# Nanobody substitutions against PemK

The target is the growth inhibitor PemK: MRGDIHRLRAPQGARGHEQSGARFAVILQSDQLMLSTLLVAPTSRSAQPQSFRPTISIGGESTQVLVEQTTAIAPERLGILVGHVSRDELDCIDDALRLALELD

The starting nanobody, numbered sequentially along its chain, is: QVQLVESGGGLVQAGGSLRLSCAASRSISINTIMGWYRQAPGKQRELVADILKPTIIDYADSVKGRFTIARDNAKNTAYLQMNSLKPEDTAVYYCNALPVADPDNELWGQGTQVTVSS

The predicted pose of the binder on its target:
């Protein structure tokens, strides 16, 4: 569901040995879209604050949503549901997406 | 420094059972995902099971119905009960702990060997 926060896993069966990158992601894909992939934005506590990186709370601690790194992932990469953004947080994410994509 | 120590691995005949334990050396937040991954030689590490709460559990399809994950928060320990073991379950099993509030402090155990003979 859009706004859900999940653990983000390394790709199953991917070449190479590296499991790296963000530990959590926010689902951004519309609930109306029935696709074989999901659009998500990763989160990071270490990323520098930017106007296009809204702050959300995960587990009671602030983190940044890296909307500029929005990407499509295979459903197998979704792990355990850990939270859901508030309406205000989702509005901030939507505003950040409009800014990053130069939309009105 | 929190460390994860796995135990309970070993050699078992196909159809047998093993119970893995993963004990954290210090108290960890209850809002921590604890889980088990496995890696067979020449293969990628894969999820086996992880748990946040008794009602929030994820299993790999290959182990559903045979393996059960549980945790005892008072002992800072996660358990993996492995029943109906098959030779393809042979791997090094790694414990993982991912604090939801502080994911940069993700922890991995050193691994325990599970070998299932035919």
């Amino acid at each position: 569901m859009r706004g859900d926060i999940h653990r983000l896993r390394a790709p199953q069966g991917a070449r190479g040995h590296e499991q790296s990158g963000a530990r959590f992601a926010v689902i951004l894909q519309s609930d109306q879209l029935m696709l074989s992939t999901l659009l998500v934005a990763p989160t990071s506590r270490s990323a520098q604050p930017q106007s296009f990186r809204p702050t959300i709370s995960i587990g009671g601690e602030s983190t940044q949503v890296l909307v500029e790194q929005t990407t499509a992932i295979a459903p197998e990469r979704l792990g355990i549901l850990v939270g859901h953004v508030s309406r205000d947080e989702l509005d901030c994410i939507d505003d950040a997406l409009r800014l990053a994509l130069e939309l009105d | 420094q929190v460390q994860l120590v796995e135990s309970g691995g070993g050699l078992v005949q196909a159809g047998g059972s093993l119970r893995l334990s993963c004990a954290a050396s210090r108290s960890i937040s209850i809002n921590t995902i604890m889980g088990w991954y496995r890696q067979a030689p020449g293969k990628q590490r894969e999820l086996v099971a992880d748990i946040l709460k008794p009602t929030i559990i994820d299993y790999a399809d290959s182990v559903k119905g045979r393996f059960t994950i549980a945790r005892d928060n008072a002992k800072n320990t996660a358990y993996l009960q492995m029943n109906s073991l098959k030779p393809e379950d042979t791997a090094v099993y790694y414990c993982n702990a991912l604090p939801v509030a502080d994911p940069d402090n993700e922890l991995w155990g050193q691994g325990t060997q599970v070998t299932v003979s035919s």

All structures here are computed, so every effect on binding is a prediction, not a measurement.

1. We begin with I56M+P103W. The nanobody's I56, in CDR2, rests against target I80, and P103, in CDR3, against target R23 and F24. The pair is predicted to weaken binding, so the starting design remains our baseline. M56 still meets I80, while W103 hydrogen-bonds to R23 through its backbone and lies against target F24, T43 and R45. Nearby, nanobody A101 loses target G59, so the bulky ring may displace the loop.

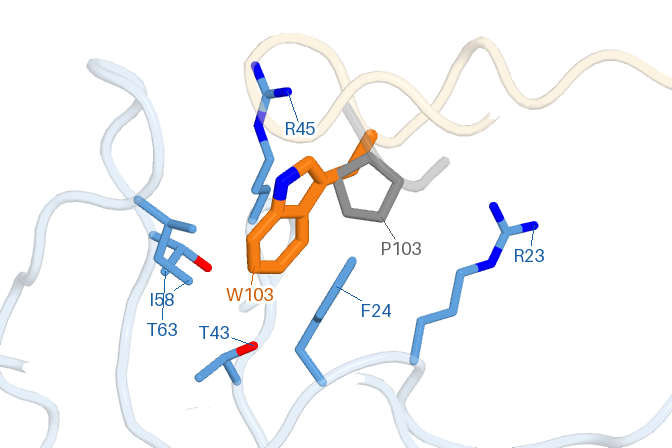
P103W beside target R23, F24, T43 and R45, with the old side chain gray, the new one orange and target residues blue. The close-ups each come from a single predicted structure, whose polar contacts are dashed; the text goes by what most predictions agree on, which may be fewer bonds.

2. Next is N31S, in CDR1, where the asparagine only grazes target G59. The modelled interaction gets weaker, and we keep the baseline. Serine makes no consistent contact with PemK. Perhaps it is too short, though so faint an original contact explains little.

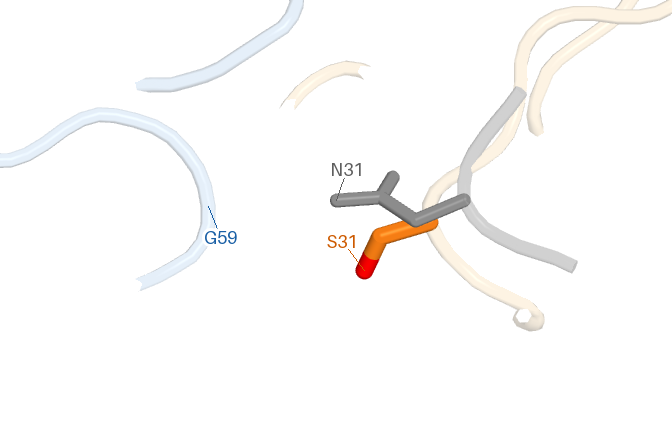
N31S with target G59.

3. D58G+V100M replaces a CDR2 aspartate that forms a salt bridge with target R9, and a CDR3 valine nestled against target I58 and V82. This mutant is predicted to be highly deleterious and is dropped. No reliable binding pose emerges. The lost charge, glycine's flexibility or methionine's length could each be responsible.

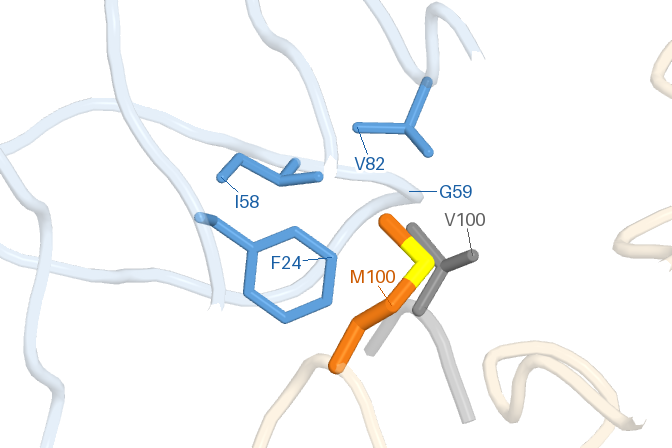
V100M with target F24, I58, G59 and V82.

4. I56S, on its own, changes the isoleucine lying against target I80. It is predicted to strengthen binding and becomes the baseline. Serine stays in touch with I80 and adds a hydrogen bond to the backbone of target L81, while nanobody L52 gains contact with target V82. An available backbone group probably makes a small hydroxyl more useful here than extra hydrocarbon.

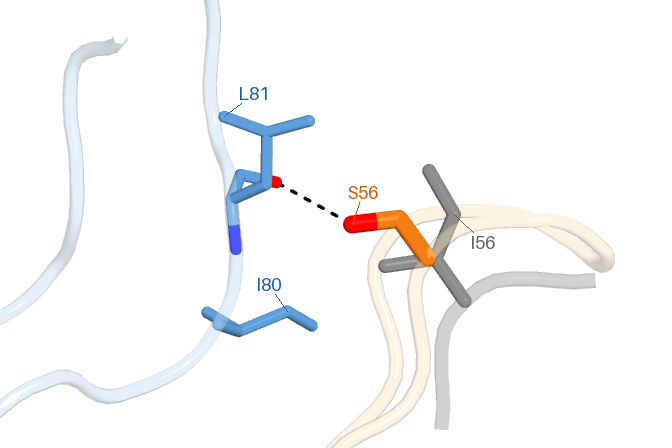
I56S with target I80 and L81.

5. Now take D58L+P103E. In the baseline, D58 pairs with target R9 and touches G79 and I80, while P103 sits against target F24. The modelled interaction gets stronger, and both substitutions carry forward. Leucine gives up the salt bridge but keeps G79 and I80, a plausible setting for a nonpolar side chain. E103 lies along target R23 and hydrogen-bonds to the backbone of target R45, and the neighboring arginines may suit its charge. In CDR1, N31 gains a hydrogen bond to the target's G59 backbone, and I33 reaches F24. We cannot divide the credit between the substitutions.

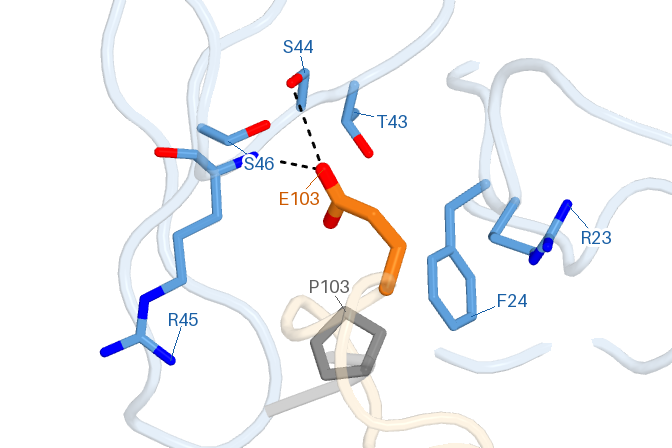
P103E with target R23, F24, S44 and R45.

6. D50G removes a CDR2 side chain that forms a salt bridge with target R7 and leans on I80. The change is predicted to destabilize the complex severely, and the aspartate stays. Glycine hardly reaches I80 and offers R7 nothing, which suggests that the charge pair is an anchor.

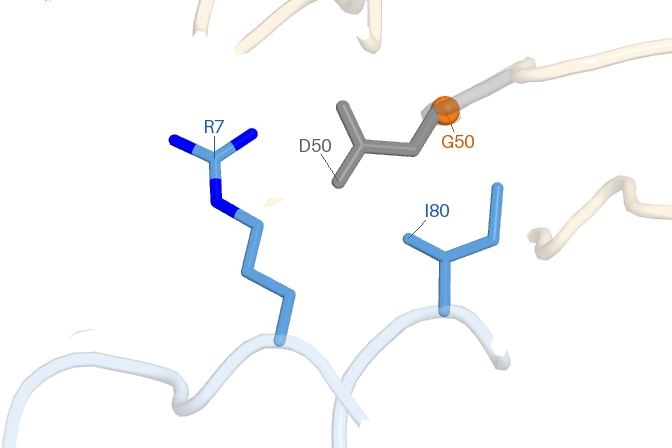
D50G with target R7 and I80.

7. I33E+L98Y alters two hydrophobic residues. I33 touches target R7, F24, I80 and V82, and L98, in CDR3, touches target R7, R23 and F24. Predicted binding diminishes sharply, so neither substitution is kept. The mutant has no dependable pose. Burying a charge among nonpolar groups could be costly, as could squeezing in a tyrosine.

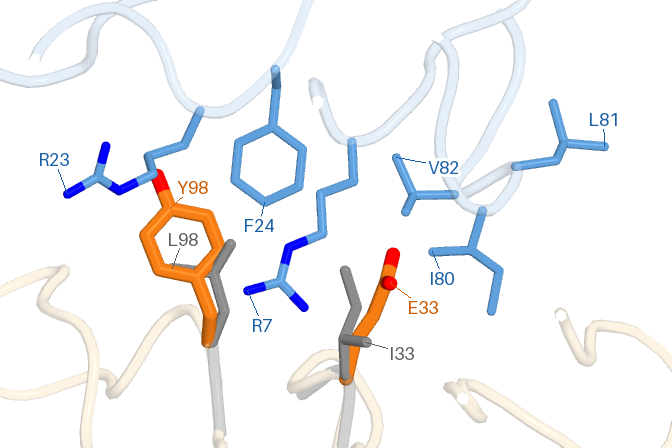
L98Y and I33E laid onto the earlier design's pose, with target R7, R23, F24, I80 and V82.

8. In L52I+A101N, the original CDR2 leucine contacts target V82, and the CDR3 alanine contacts target E61. The modelled interaction gets much weaker, leaving the baseline unchanged. Both contacts survive, however. I52 even adds target I80, and N101 makes a backbone hydrogen bond to target R45. The contacts do not account for this result.

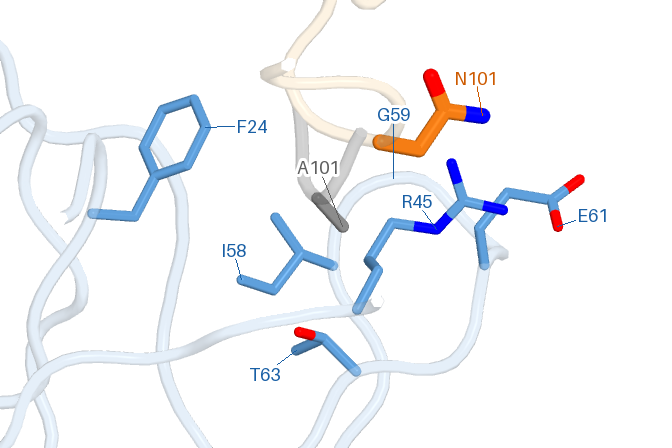
A101N with target F24, R45, I58 and E61.

9. L98I changes the branching of the leucine that lies against target R7, R23 and F24. It is predicted to be deleterious, and we retain leucine. Isoleucine holds R23 and F24 but loses R7. Along the same loop, A101 loses target E61, and E103 loses its hydrogen bond to the target's R45 backbone. Leucine's shape seems to help seat CDR3 as a whole.

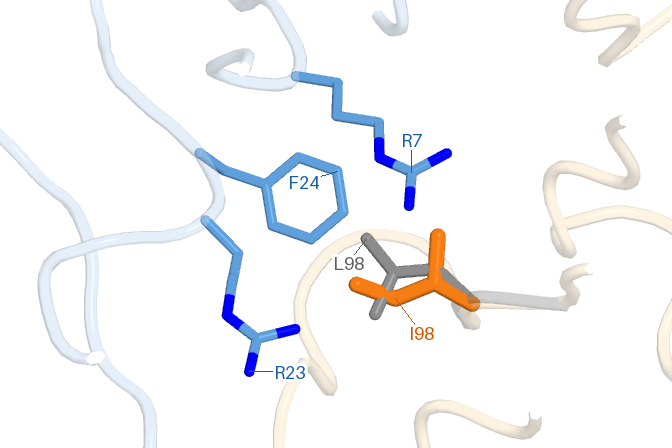
L98I with target R7, R23 and F24.

10. We turn to L52F+P99D. L52 rests on target V82, while P99, in CDR3, only brushes target F24. Together the substitutions are predicted to boost binding, giving us a new baseline. F52 spans target I80 and V82, D99 has no persistent target contact, and E103 now lies against target R45. In exchange, nanobody Y37 loses a hydrogen bond to target R7, and V100 loses V82. The ring may cover this hydrophobic patch well, but I52 reached the same residues in a mutant that fared badly, and D99 could contribute indirectly.

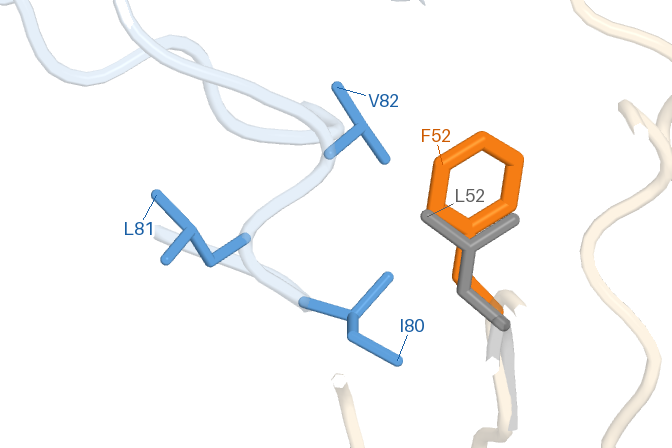
L52F with target I80, L81 and V82.

11. D50N puts an amide in place of the carboxylate that pairs with target R7 and adjoins I80. A large loss of binding is predicted, and the baseline stands. No convincing pose is found. Since asparagine is nearly the same size as aspartate, the negative charge is probably what matters.

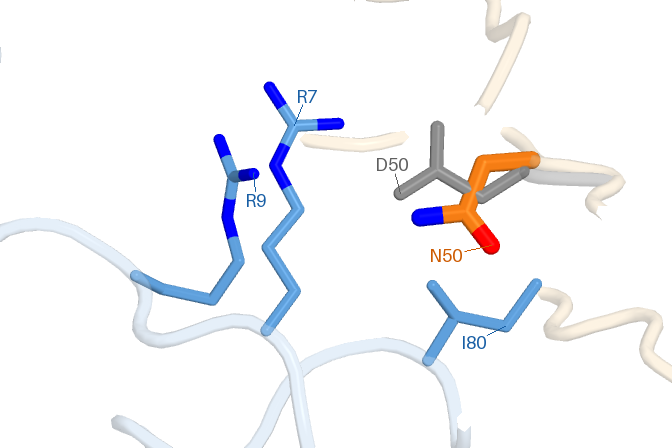
D50N laid onto the earlier design's pose, with target R7, R9 and I80.

12. D50R+A101V changes that same partner of target R7, along with the alanine that touches target E61 and hydrogen-bonds through its backbone to target R45. The combination is predicted to destabilize the complex greatly and is discarded. Again the pose is unresolved. Arginine would put a positive charge beside R7, consistent with a need for an acid here, though valine's share is unknown.

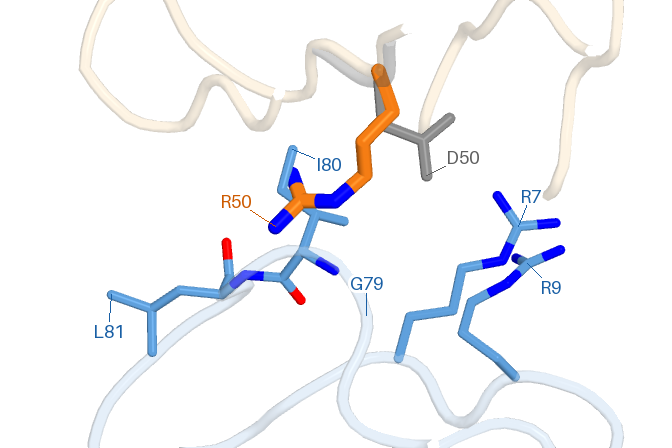
D50R laid onto the earlier design's pose, with target R7, R9 and I80.

13. With I33V+V100Y, we shorten the isoleucine touching target R7, F24, I80 and V82, and enlarge the valine touching target F24 and I58. The modelled interaction becomes far weaker, so we keep neither. V33 retains only I80. Y100 keeps the valine's partners, adds target E61 and hydrogen-bonds to the backbones of target I58 and G59, while E103 shifts from target R45 to S44. Lost packing at position 33 may outweigh these gains, or tyrosine may itself strain the loop.

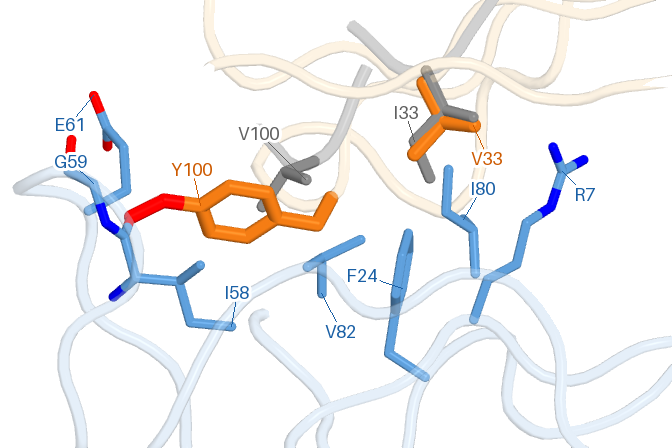
V100Y and I33V with target R7, F24, I58, G59, E61, I80 and V82.

14. I57M+N96R involves a CDR2 isoleucine at the fringe of target I80 and a CDR3 asparagine hydrogen-bonded to target R7. It is predicted to weaken binding greatly and is set aside. M57 remains marginal, but R96 brings a positive charge close to R7. Nanobody D50 and I33 both lose R7, and L98 loses target F24. Repulsion is the likeliest cause.

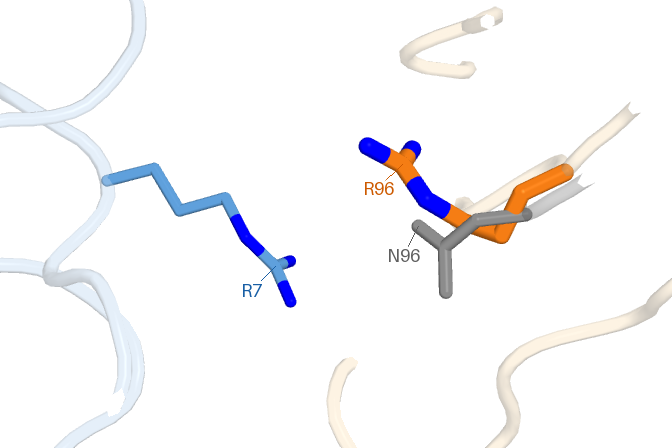
N96R with target R7.

15. I33V+E103Y pairs the trimming of I33, which touches target R7, F24, I80 and V82, with a change to E103, which lies against target R23 and R45 and hydrogen-bonds to both. The prediction is strongly deleterious, and the baseline holds. V33 again keeps only I80. Y103 contacts target R23, F24 and S44 and hydrogen-bonds to T43, but lacks the glutamate's bonds. The recurring loss casts suspicion on I33V, although it is never tested alone.

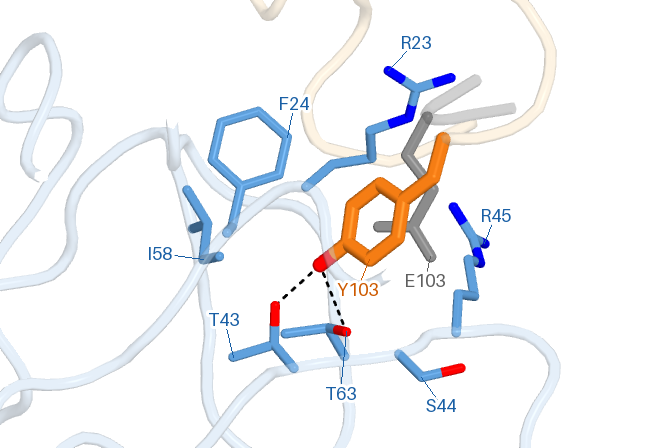
E103Y with target R23, F24, T43, S44 and R45.

16. In N31S+L98D, the asparagine being replaced now hydrogen-bonds to the backbone of target G59, and the leucine lies against target R7, R23 and F24. The mutant is predicted to diminish binding substantially and is not adopted. S31 touches G59 without the hydrogen bond. D98 forms salt bridges with R7 and R23 but abandons F24, while nanobody E106 loses its own salt bridge to R23. The new acid may merely compete with an existing one at the expense of hydrophobic packing, and N31S was already unfavorable alone.

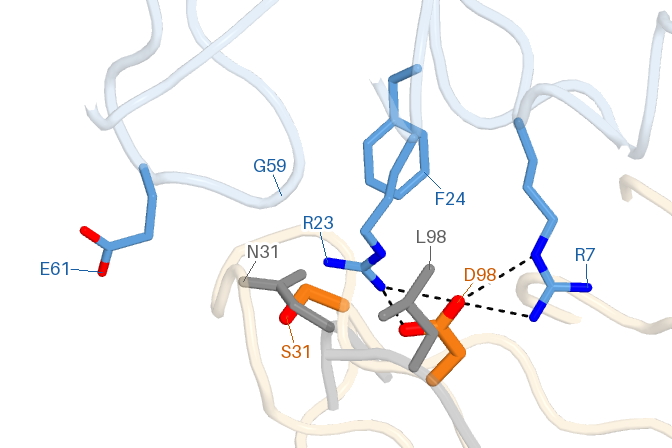
L98D and N31S with target R7, R23, F24, G59 and E61.

The best design is therefore mutant 10, which carries L52F+I56S+D58L+P99D+P103E and is predicted to bind far more strongly than the starting nanobody: QVQLVESGGGLVQAGGSLRLSCAASRSISINTIMGWYRQAPGKQRELVADIFKPTSILYADSVKGRFTIARDNAKNTAYLQMNSLKPEDTAVYYCNALDVADEDNELWGQGTQVTVSS

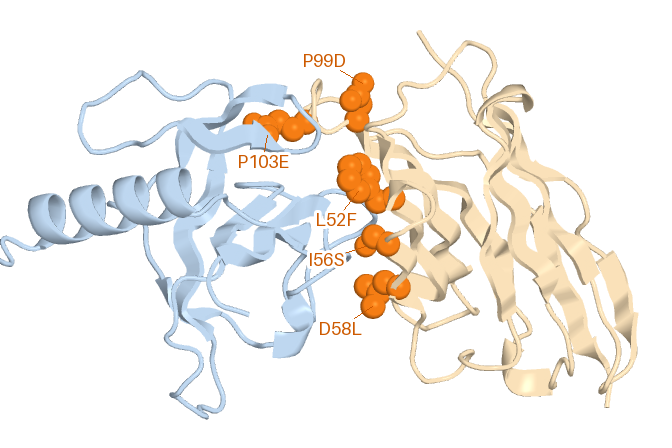
The final complex, with PemK pale blue, the nanobody pale orange and side chains that differ from the start as orange spheres.

So what does PemK want from a binder? The predictions favor acidic and polar partners around its arginines. Nanobody D50 pairs with target R7, N96 hydrogen-bonds to it, E106 bridges R7 and R23, and E103 lies between target R23 and R45. The evidence for a required negative charge is clearest at position 50.

They also favor well-fitted hydrophobic side chains. Nanobody I33, L98 and V100 gather around target F24, while I33, F52 and L58 cover the stretch from target G79 to V82. At the edges, S56 and N31 supply hydrogen bonds to the backbones of target L81 and G59. The framework adds contacts with target H17 through the nanobody's own R45 and W108, though neither is varied here.

The predictions argue against positive charge near target R7, neutralizing D50, and reshaping or charging L98. Shortening I33 and enlarging positions 100 or 101, or placing an aromatic ring at 103, also look risky, though these appear only in paired substitutions. A new salt bridge or hydrogen bond seems to offer little if it costs the packing that holds the loops in place.